Client: The target is diaminohydroxyphosphoribosylaminopyrimidine deaminase/5-amino-6-(5-phosphoribosylamino)uracil reductase from Actinomycetes, possibly just one domain of it.

Target sequence: MSGPTGADRRWLNAAIELSRHSPPAPDRYAVGALVVGGDGTVLATGYTGEADPRDHAEEAALAKLAGRSGPDLSHATIYSSLEPCTTRASRLASCTGLILAAGIRRVVLALREPLVFADCHGVETLRRGGVEVVEIGDLAPSVRRINAHVLDDRRRPPDGAAG

Starting nanobody: QVQLVESGGGVVQPGRSLRLSCAASGSVSNILITGWYRQAPGKQRELVASILVSDDRTNYADSVKGRFTISRDNSKNTMYLQMNSLKPEDTAVYYCYALQFVEDESGPIGLEFYWGQGTQVTVSS

Here is the predicted structure of the unmutated complex.
Amino acid sequence: MSGPTGADRRWLNAAIELSRHSPPAPDRYAVGALVVGGDGTVLATGYTGEADPRDHAEEAALAKLAGRSGPDLSHATIYSSLEPCTTRASRLASCTGLILAAGIRRVVLALREPLVFADCHGVETLRRGGVEVVEIGDLAPSVRRINAHVLDDRRRPPDGAAG
Amino acid sequence: QVQLVESGGGVVQPGRSLRLSCAASGSVSNILITGWYRQAPGKQRELVASILVSDDRTNYADSVKGRFTISRDNSKNTMYLQMNSLKPEDTAVYYCYALQFVEDESGPIGLEFYWGQGTQVTVSS
Repeated sequence: MSGPTGADRRWLNAAIELSRHSPPAPDRYAVGALVVGGDGTVLATGYTGEADPRDHAEEAALAKLAGRSGPDLSHATIYSSLEPCTTRASRLASCTGLILAAGIRRVVLALREPLVFADCHGVETLRRGGVEVVEIGDLAPSVRRINAHVLDDRRRPPDGAAG
Repeated sequence: QVQLVESGGGVVQPGRSLRLSCAASGSVSNILITGWYRQAPGKQRELVASILVSDDRTNYADSVKGRFTISRDNSKNTMYLQMNSLKPEDTAVYYCYALQFVEDESGPIGLEFYWGQGTQVTVSS
């Protein structure tokens, strides 16, 4: 199935609401994520900085499902308020890498990452890996407001940011 | 599922304070987030403040930071919004809400927003 459903919108709104509780930090986005099984069961939730100050929302959610007895995620959808990252300075695996490795085949998001810190290619990377990516762009303004601390106060050294 | 009832709204002059209450009843377990939204006439409903229930972490809209305080009294299943230094732009219907896991016999299967009826706050000179 392509395109967003009413359930997709509901779950993405829940992910957005969860993101509001990410600890504020000037150098990272506040992101919320839900992993939902094919039968509609919410399998895990996560938000930026949940257990570790450096956690991304997707990482936090997926870590709760790790292990041999973890559920089959091939029919799951991950809902993320912001486009999953493709690079991480503090971790070996990106959120897009974790989603692909988990076998998740569908991602729903509200906001593609603006070009603030680095060029993010999460949507393109996921699609090349065979993942359906659904964008519910009319929810993006809420995500921008939640992330005003990055988007409005963006630390762009005049010369360093240009180089 | 949870049922929510607000109280404490009213008409006040700018600079004054009000305290809103939100009493929760019914099934009050498995609430992930609870808080307050408001809606001024002709505008979209907007967040005011919320609490992540697991660790009582609070979040506030920029327009109310430093003036409003959200809190809970778990012994009474009641949430409060203390509104200080009220301004005309705070005029709105205030709704409490809960984001709650909806369970059946198979365990958590959904996540739903539940809303109170709303209480009017009017700030005018």

Consultant: All the structures and binding effects here are computed, not measured.

Client: Numbering each chain sequentially, what does changing the nanobody's isoleucine 33 to valine do to the strength of the complex?

Consultant: It is predicted to weaken it. This CDR1 side chain loses a carbon, but neither version has a reliable placement on the target, so contacts cannot explain the loss. The starting design remains the reference, our best so far.

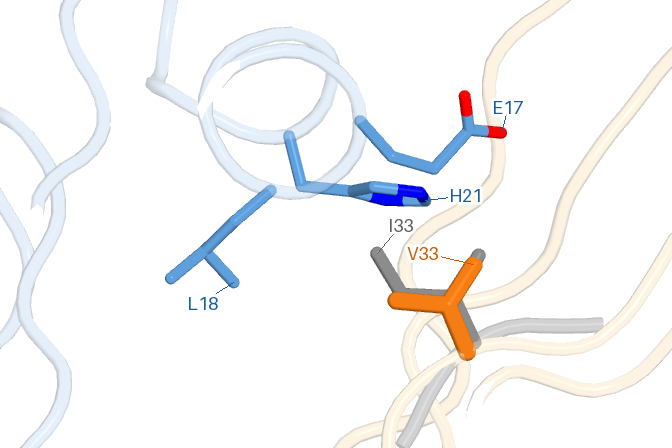
Isoleucine 33 to valine near target Glu17, Leu18 and His21, with the old side chain gray, the new one orange and target residues blue. Here and below, any dashes link polar atoms that lie close in one sampled model; the text counts only contacts that most of the models share.

Client: What is the expected affinity change for phenylalanine 113 to glutamine?

Consultant: A predicted decrease. An aromatic ring in CDR3 gives way to a polar amide. The binding position is uncertain before and after, so the cause is unclear. Phe113 stays.

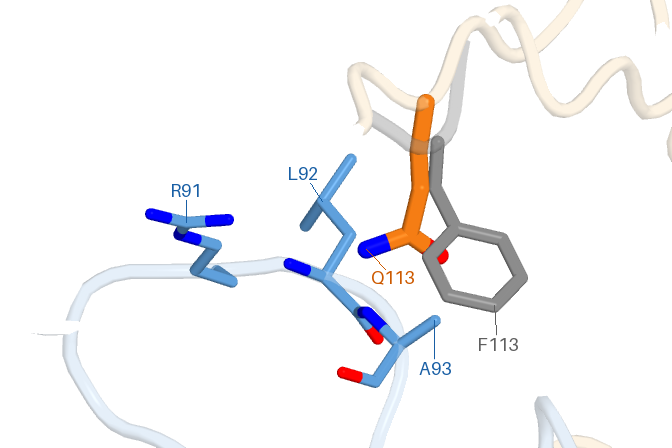
Phenylalanine 113 to glutamine near target Arg91, Leu92 and Ala93, with the old binder laid onto the new pose.

Client: Assuming the glycine 110 to alanine variant were built, would it beat the reference?

Consultant: Probably not; it is predicted to fall short. The substitution adds a methyl group to CDR3, and the nanobody still finds no settled position from which to read a reason.

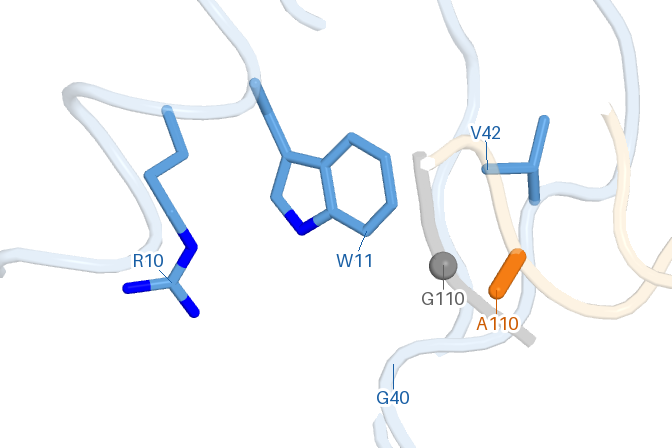
Glycine 110 to alanine, with target Arg10, Trp11, Gly40 and Val42.

Client: Would glycine 110 to threonine tighten or loosen the grip on the target?

Consultant: Tighten it, by prediction. The nanobody now has a credible placement, with Thr110 brushing Gly40 and Val42 in a target loop. Such light contact explains little, but since alanine did not help, threonine's hydroxyl or branched shape may matter. This becomes the reference.

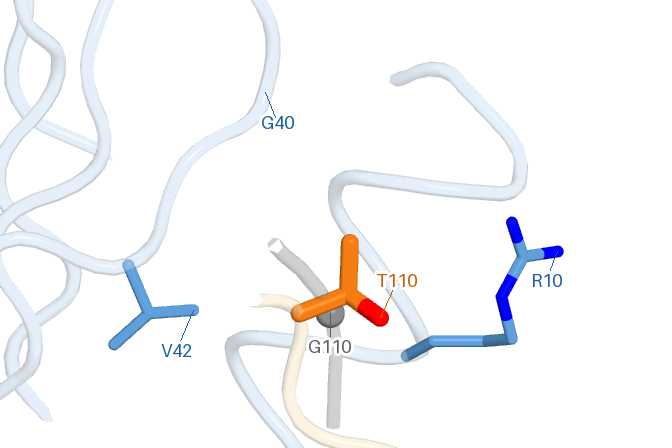
Glycine 110 to threonine, with target Arg10, Gly40 and Val42.

Client: Is a variant with aspartate 104 to threonine and proline 108 to asparagine worse at binding than the reference?

Consultant: No, it is predicted to be better. In CDR3, position 104 makes no lasting target contact either way. Pro108 rests against the target's Thr41, whereas Asn108 lies against Asp39 and hydrogen bonds to its backbone, which proline cannot do. That bond is a plausible contributor, though this step cannot separate the substitutions. Both enter the reference.

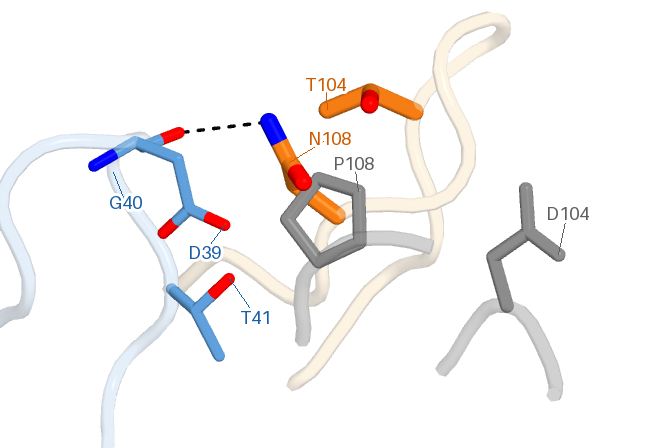
Proline 108 to asparagine and aspartate 104 to threonine, with target Asp39, Gly40 and Thr41.

Client: What does leucine 111 to methionine do to the strength of the complex?

Consultant: It weakens it greatly in the predictions. Leu111 in CDR3 sits against Leu34 on a target strand, and with methionine the nanobody loses its defined placement. Both are hydrophobic, so I infer that leucine's shape fits where a longer, more flexible chain does not. Leu111 stays.

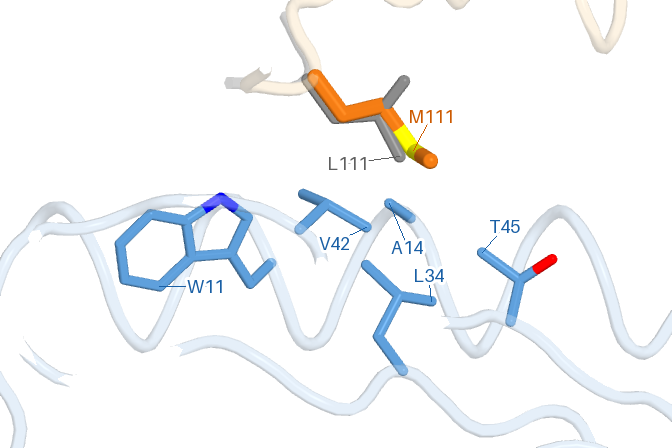
Leucine 111 to methionine, with target Trp11, Ala14, Leu34, Val42 and Thr45.

Client: What is the expected affinity change for aspartate 55 to lysine?

Consultant: A large predicted increase. The contacts do not account for it, since this CDR2 residue only grazes the target's Tyr47 in both versions. Reversing the charge might suit an acidic target surface, but no salt bridge appears here to support that. Lys55 joins the reference.

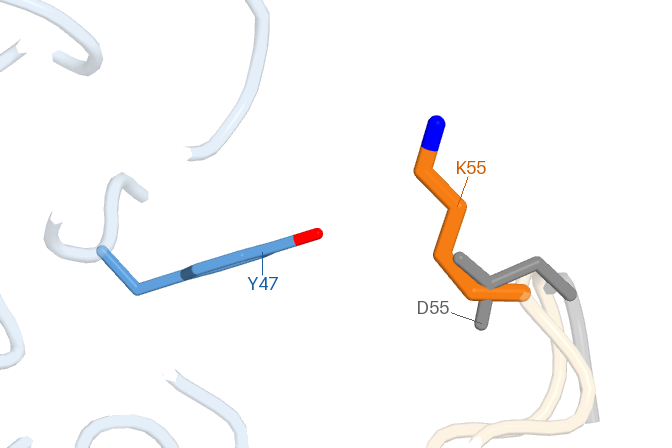
Aspartate 55 to lysine, with target Tyr47.

Client: Assuming the asparagine 108 to proline variant were built, would it beat the reference?

Consultant: Probably not; its computed binding is weaker. In the current reference, Asn108 hydrogen bonds to the target's Asp39 backbone and to Thr41. Proline leans on the same residues without those bonds. This reversal isolates position 108 and suggests that polar bonding there is worth more than contact alone. Asn108 stays.

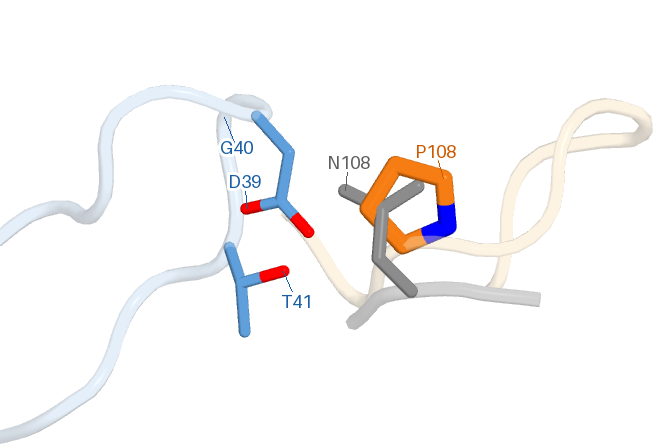
Asparagine 108 to proline, with target Asp39, Gly40 and Thr41.

Client: Would isoleucine 33 to serine tighten or loosen the grip?

Consultant: Loosen it sharply, the predictions say. Ile33 nestles against Glu17, Leu18 and His21 on a target helix, and the serine variant has no dependable binding position. Small, polar serine presumably cannot fill that space, which also fits the earlier loss with valine. Ile33 stays.

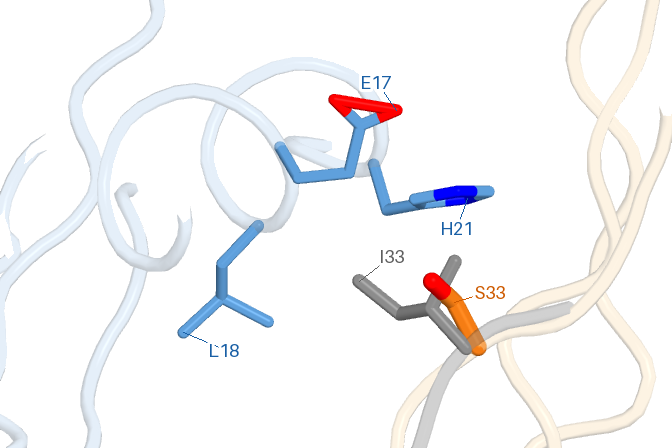
Isoleucine 33 to serine, laid onto the earlier design's pose, with target Glu17, Leu18 and His21.

Client: Is a variant with arginine 57 to isoleucine and leucine 111 to valine worse at binding than the reference?

Consultant: Yes, predicted to be far worse. Arg57 in CDR2 lies along the target's His21 and hydrogen bonds to it through both backbone and side chain; isoleucine keeps only the backbone bond. The shorter Val111 meets the target's Val42 instead of Leu34. Elsewhere, the nanobody's Lys55 gains a hydrogen bond to target Tyr47, while its Thr110 loses one to the target's Gly40 backbone. Either substitution could be responsible, and neither is kept.

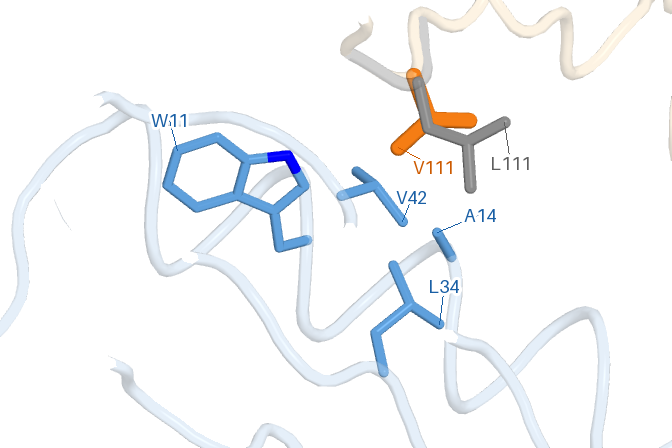
Leucine 111 to valine, with target Trp11, Ala14, Leu34 and Val42.

Client: What do valine 28 to threonine and threonine 110 to isoleucine do to the strength of the complex?

Consultant: Together they are predicted to weaken it. Position 28 in CDR1 has no persistent target contact either way. Ile110 has no hydroxyl, loses the hydrogen bond to the target's Gly40 backbone, and only skims Trp11, Gly40 and Val42. The nanobody's Leu111 gains contact with target Trp11. The missing bond is my suspect, though the pairing leaves that open. The reference stands.

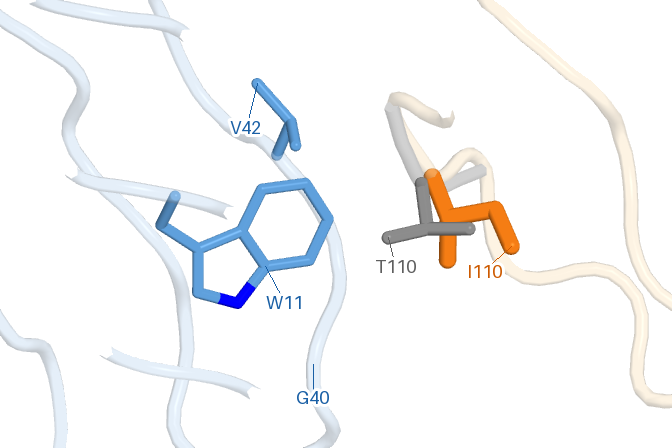
Threonine 110 to isoleucine, with target Trp11, Gly40 and Val42.

Client: What is the expected affinity change for phenylalanine 101 to tyrosine with asparagine 108 to lysine?

Consultant: A predicted decrease. Either ring at 101 in CDR3 rests on the target's Val42. Lys108 touches the target's Asp39 and forms a salt bridge with it, but gives up the hydrogen bonds to Thr41 and the Asp39 backbone. An exposed salt bridge may be a poor trade, although tyrosine's extra hydroxyl could also cost something. Both are dropped.

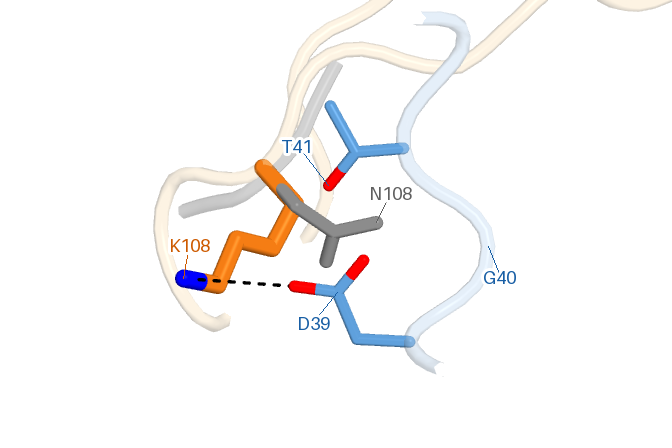
Asparagine 108 to lysine, with target Asp39, Gly40 and Thr41.

Client: Assuming a variant with isoleucine 33 to asparagine and asparagine 108 to histidine were built, would it beat the reference?

Consultant: Probably not; it is predicted to fall far short, with no trustworthy placement. Asn33 puts a polar group where isoleucine meets the target helix, and His108 puts a bulkier ring where asparagine bonds to the target loop. Either could disrupt the fit. The reference is unchanged.

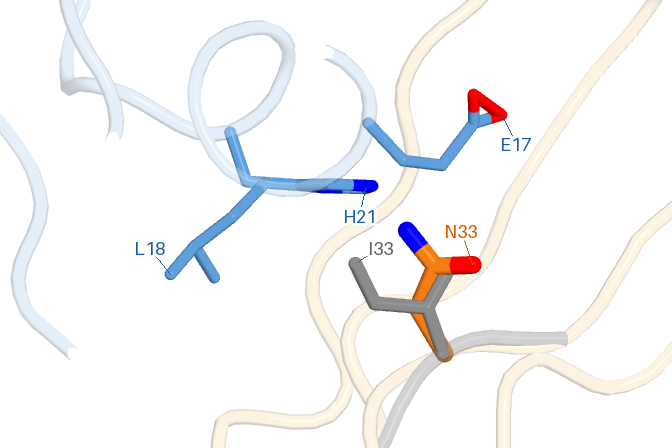
Isoleucine 33 to asparagine, laid onto the earlier design's pose, with target Glu17, Leu18 and His21.

Client: Would isoleucine 33 to leucine with leucine 111 to valine tighten or loosen the grip?

Consultant: Loosen it a great deal, by prediction. The reference has Ile33 against the target's Glu17, Leu18 and His21, and Leu111 against its Leu34; the variant has no clear docking position. Both sites remain hydrophobic, so branching or reach probably matters at one or both. Neither substitution is kept.

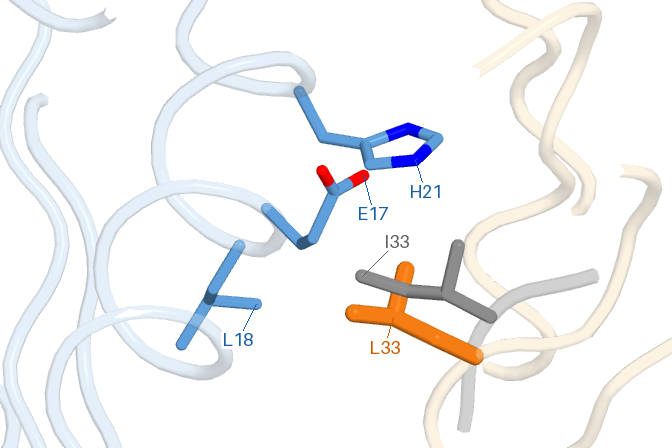
Isoleucine 33 to leucine, with target Glu17, Leu18 and His21.

Client: Is the threonine 110 to glycine variant worse at binding than the reference?

Consultant: Yes, much worse in the predictions. The hydrogen bond to the target's Gly40 backbone disappears, leaving only faint contact with Gly40 and Val42. Glycine may also make CDR3 floppier. With the alanine and isoleucine results, this suggests the site favors a small hydrogen-bonding side chain. Thr110 stays.

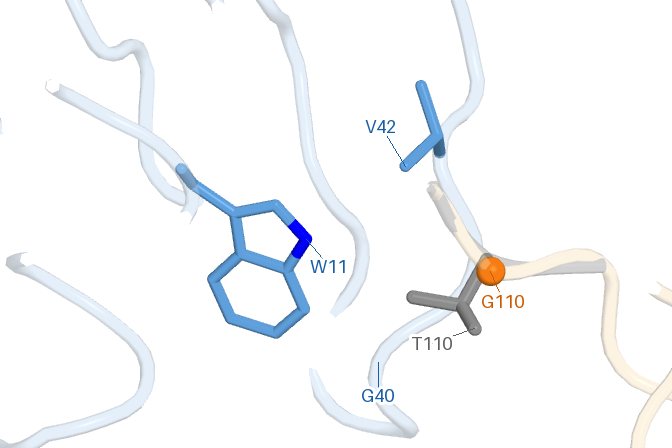
Threonine 110 to glycine, with target Trp11, Gly40 and Val42.

Client: What does isoleucine 109 to leucine do to the strength of the complex?

Consultant: Nothing notable is predicted. This CDR3 residue hydrogen bonds backbone to backbone with the target's Val42, and leucine does the same, which probably explains the tolerance. The nanobody's Asn108 shifts its bond from the backbone of target Asp39 to the side chain. With no clear gain, Ile109 stays.

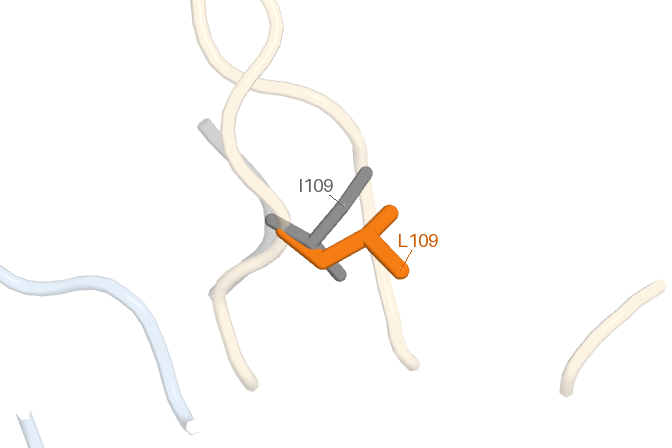
Isoleucine 109 to leucine, with no target residue close enough to be drawn.

Client: What is the expected affinity change for isoleucine 33 to leucine with phenylalanine 113 to glycine?

Consultant: A large predicted decrease, and the placement becomes unreliable. Phe113 covers Asn13, Ala14 and Glu17 on the target helix, and glycine removes that ring entirely. Leu33 also reshapes a contact with the same helix, so I cannot apportion the loss. The reference holds.

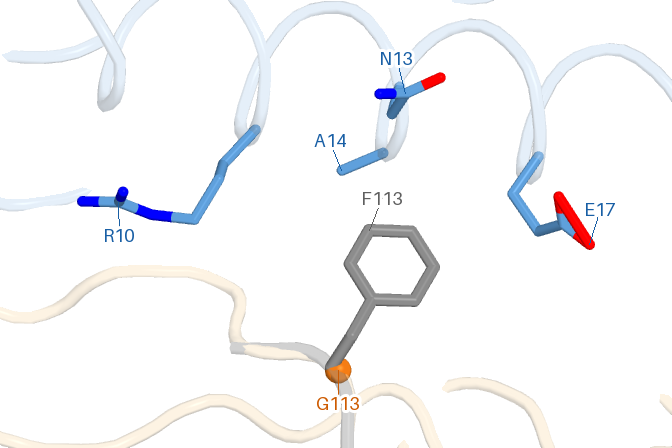
Phenylalanine 113 to glycine, laid onto the earlier design's pose, with target Arg10, Asn13, Ala14 and Glu17.

Client: Assuming a variant with lysine 55 to asparagine and leucine 99 to phenylalanine were built, would it beat the reference?

Consultant: Probably not; it is predicted to be far weaker and has no settled position. Leu99 in CDR3 fits against the target's small Ala14, where a ring might crowd the helix. Asn55 removes the positive charge near the target's Tyr47. Their effects cannot be separated, and both are dropped.

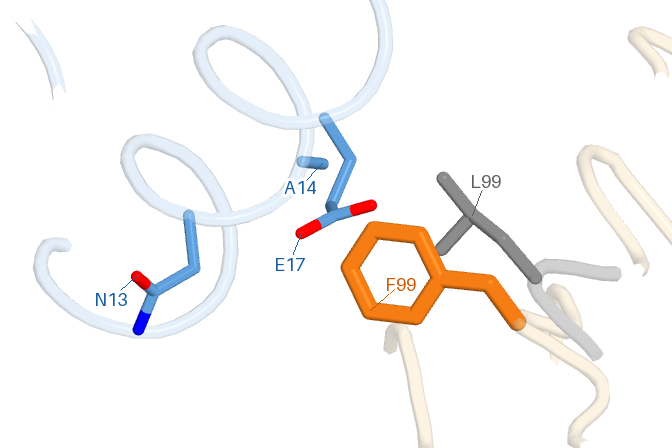
Leucine 99 to phenylalanine, with target Asn13, Ala14 and Glu17.

Client: Which design comes out best overall?

Consultant: The one combining glycine 110 to threonine, aspartate 104 to threonine, proline 108 to asparagine and aspartate 55 to lysine. It is predicted to bind far better than the start, with a confidently modelled interface.

Final nanobody: QVQLVESGGGVVQPGRSLRLSCAASGSVSNILITGWYRQAPGKQRELVASILVSKDRTNYADSVKGRFTISRDNSKNTMYLQMNSLKPEDTAVYYCYALQFVETESGNITLEFYWGQGTQVTVSS

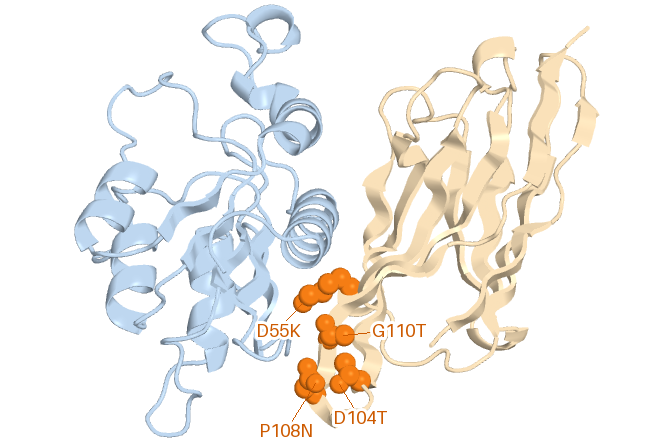
The whole final complex, with the target pale blue, the binder pale orange and side chains that differ from the start as orange spheres.

Client: What does this target want from a binder?

Consultant: Along the target helix from Asn13 to His21, the predictions favor well-fitted hydrophobic side chains: the nanobody's Ile33, Leu99 and Phe113. Polar partners surround them. Its Tyr37 and Tyr97 hydrogen bond to target Glu17, Tyr37 also to Arg20, and Ser50 and Arg57 to His21. Its Leu47, Leu52 and Asn59 add packing, and Asp62 forms a salt bridge with target Arg155. Of these surrounding positions, only 57 is varied here, and never alone.

At the target loop from Asp39 to Val42, they favor compact hydrogen-bonding residues, the nanobody's Asn108 and Thr110, with backbone pairing at 109, where isoleucine and leucine both serve. Beside these, Phe101 covers target Val42 and Leu111 reaches target Leu34. Lysine is strongly favored over aspartate at nanobody position 55, for reasons the contacts leave unexplained.

The predictions argue against shrinking Ile33 or making it polar, replacing Leu111 even with another hydrophobic residue, losing the ring at 113, or giving up the hydrogen bonds at 108 and 110.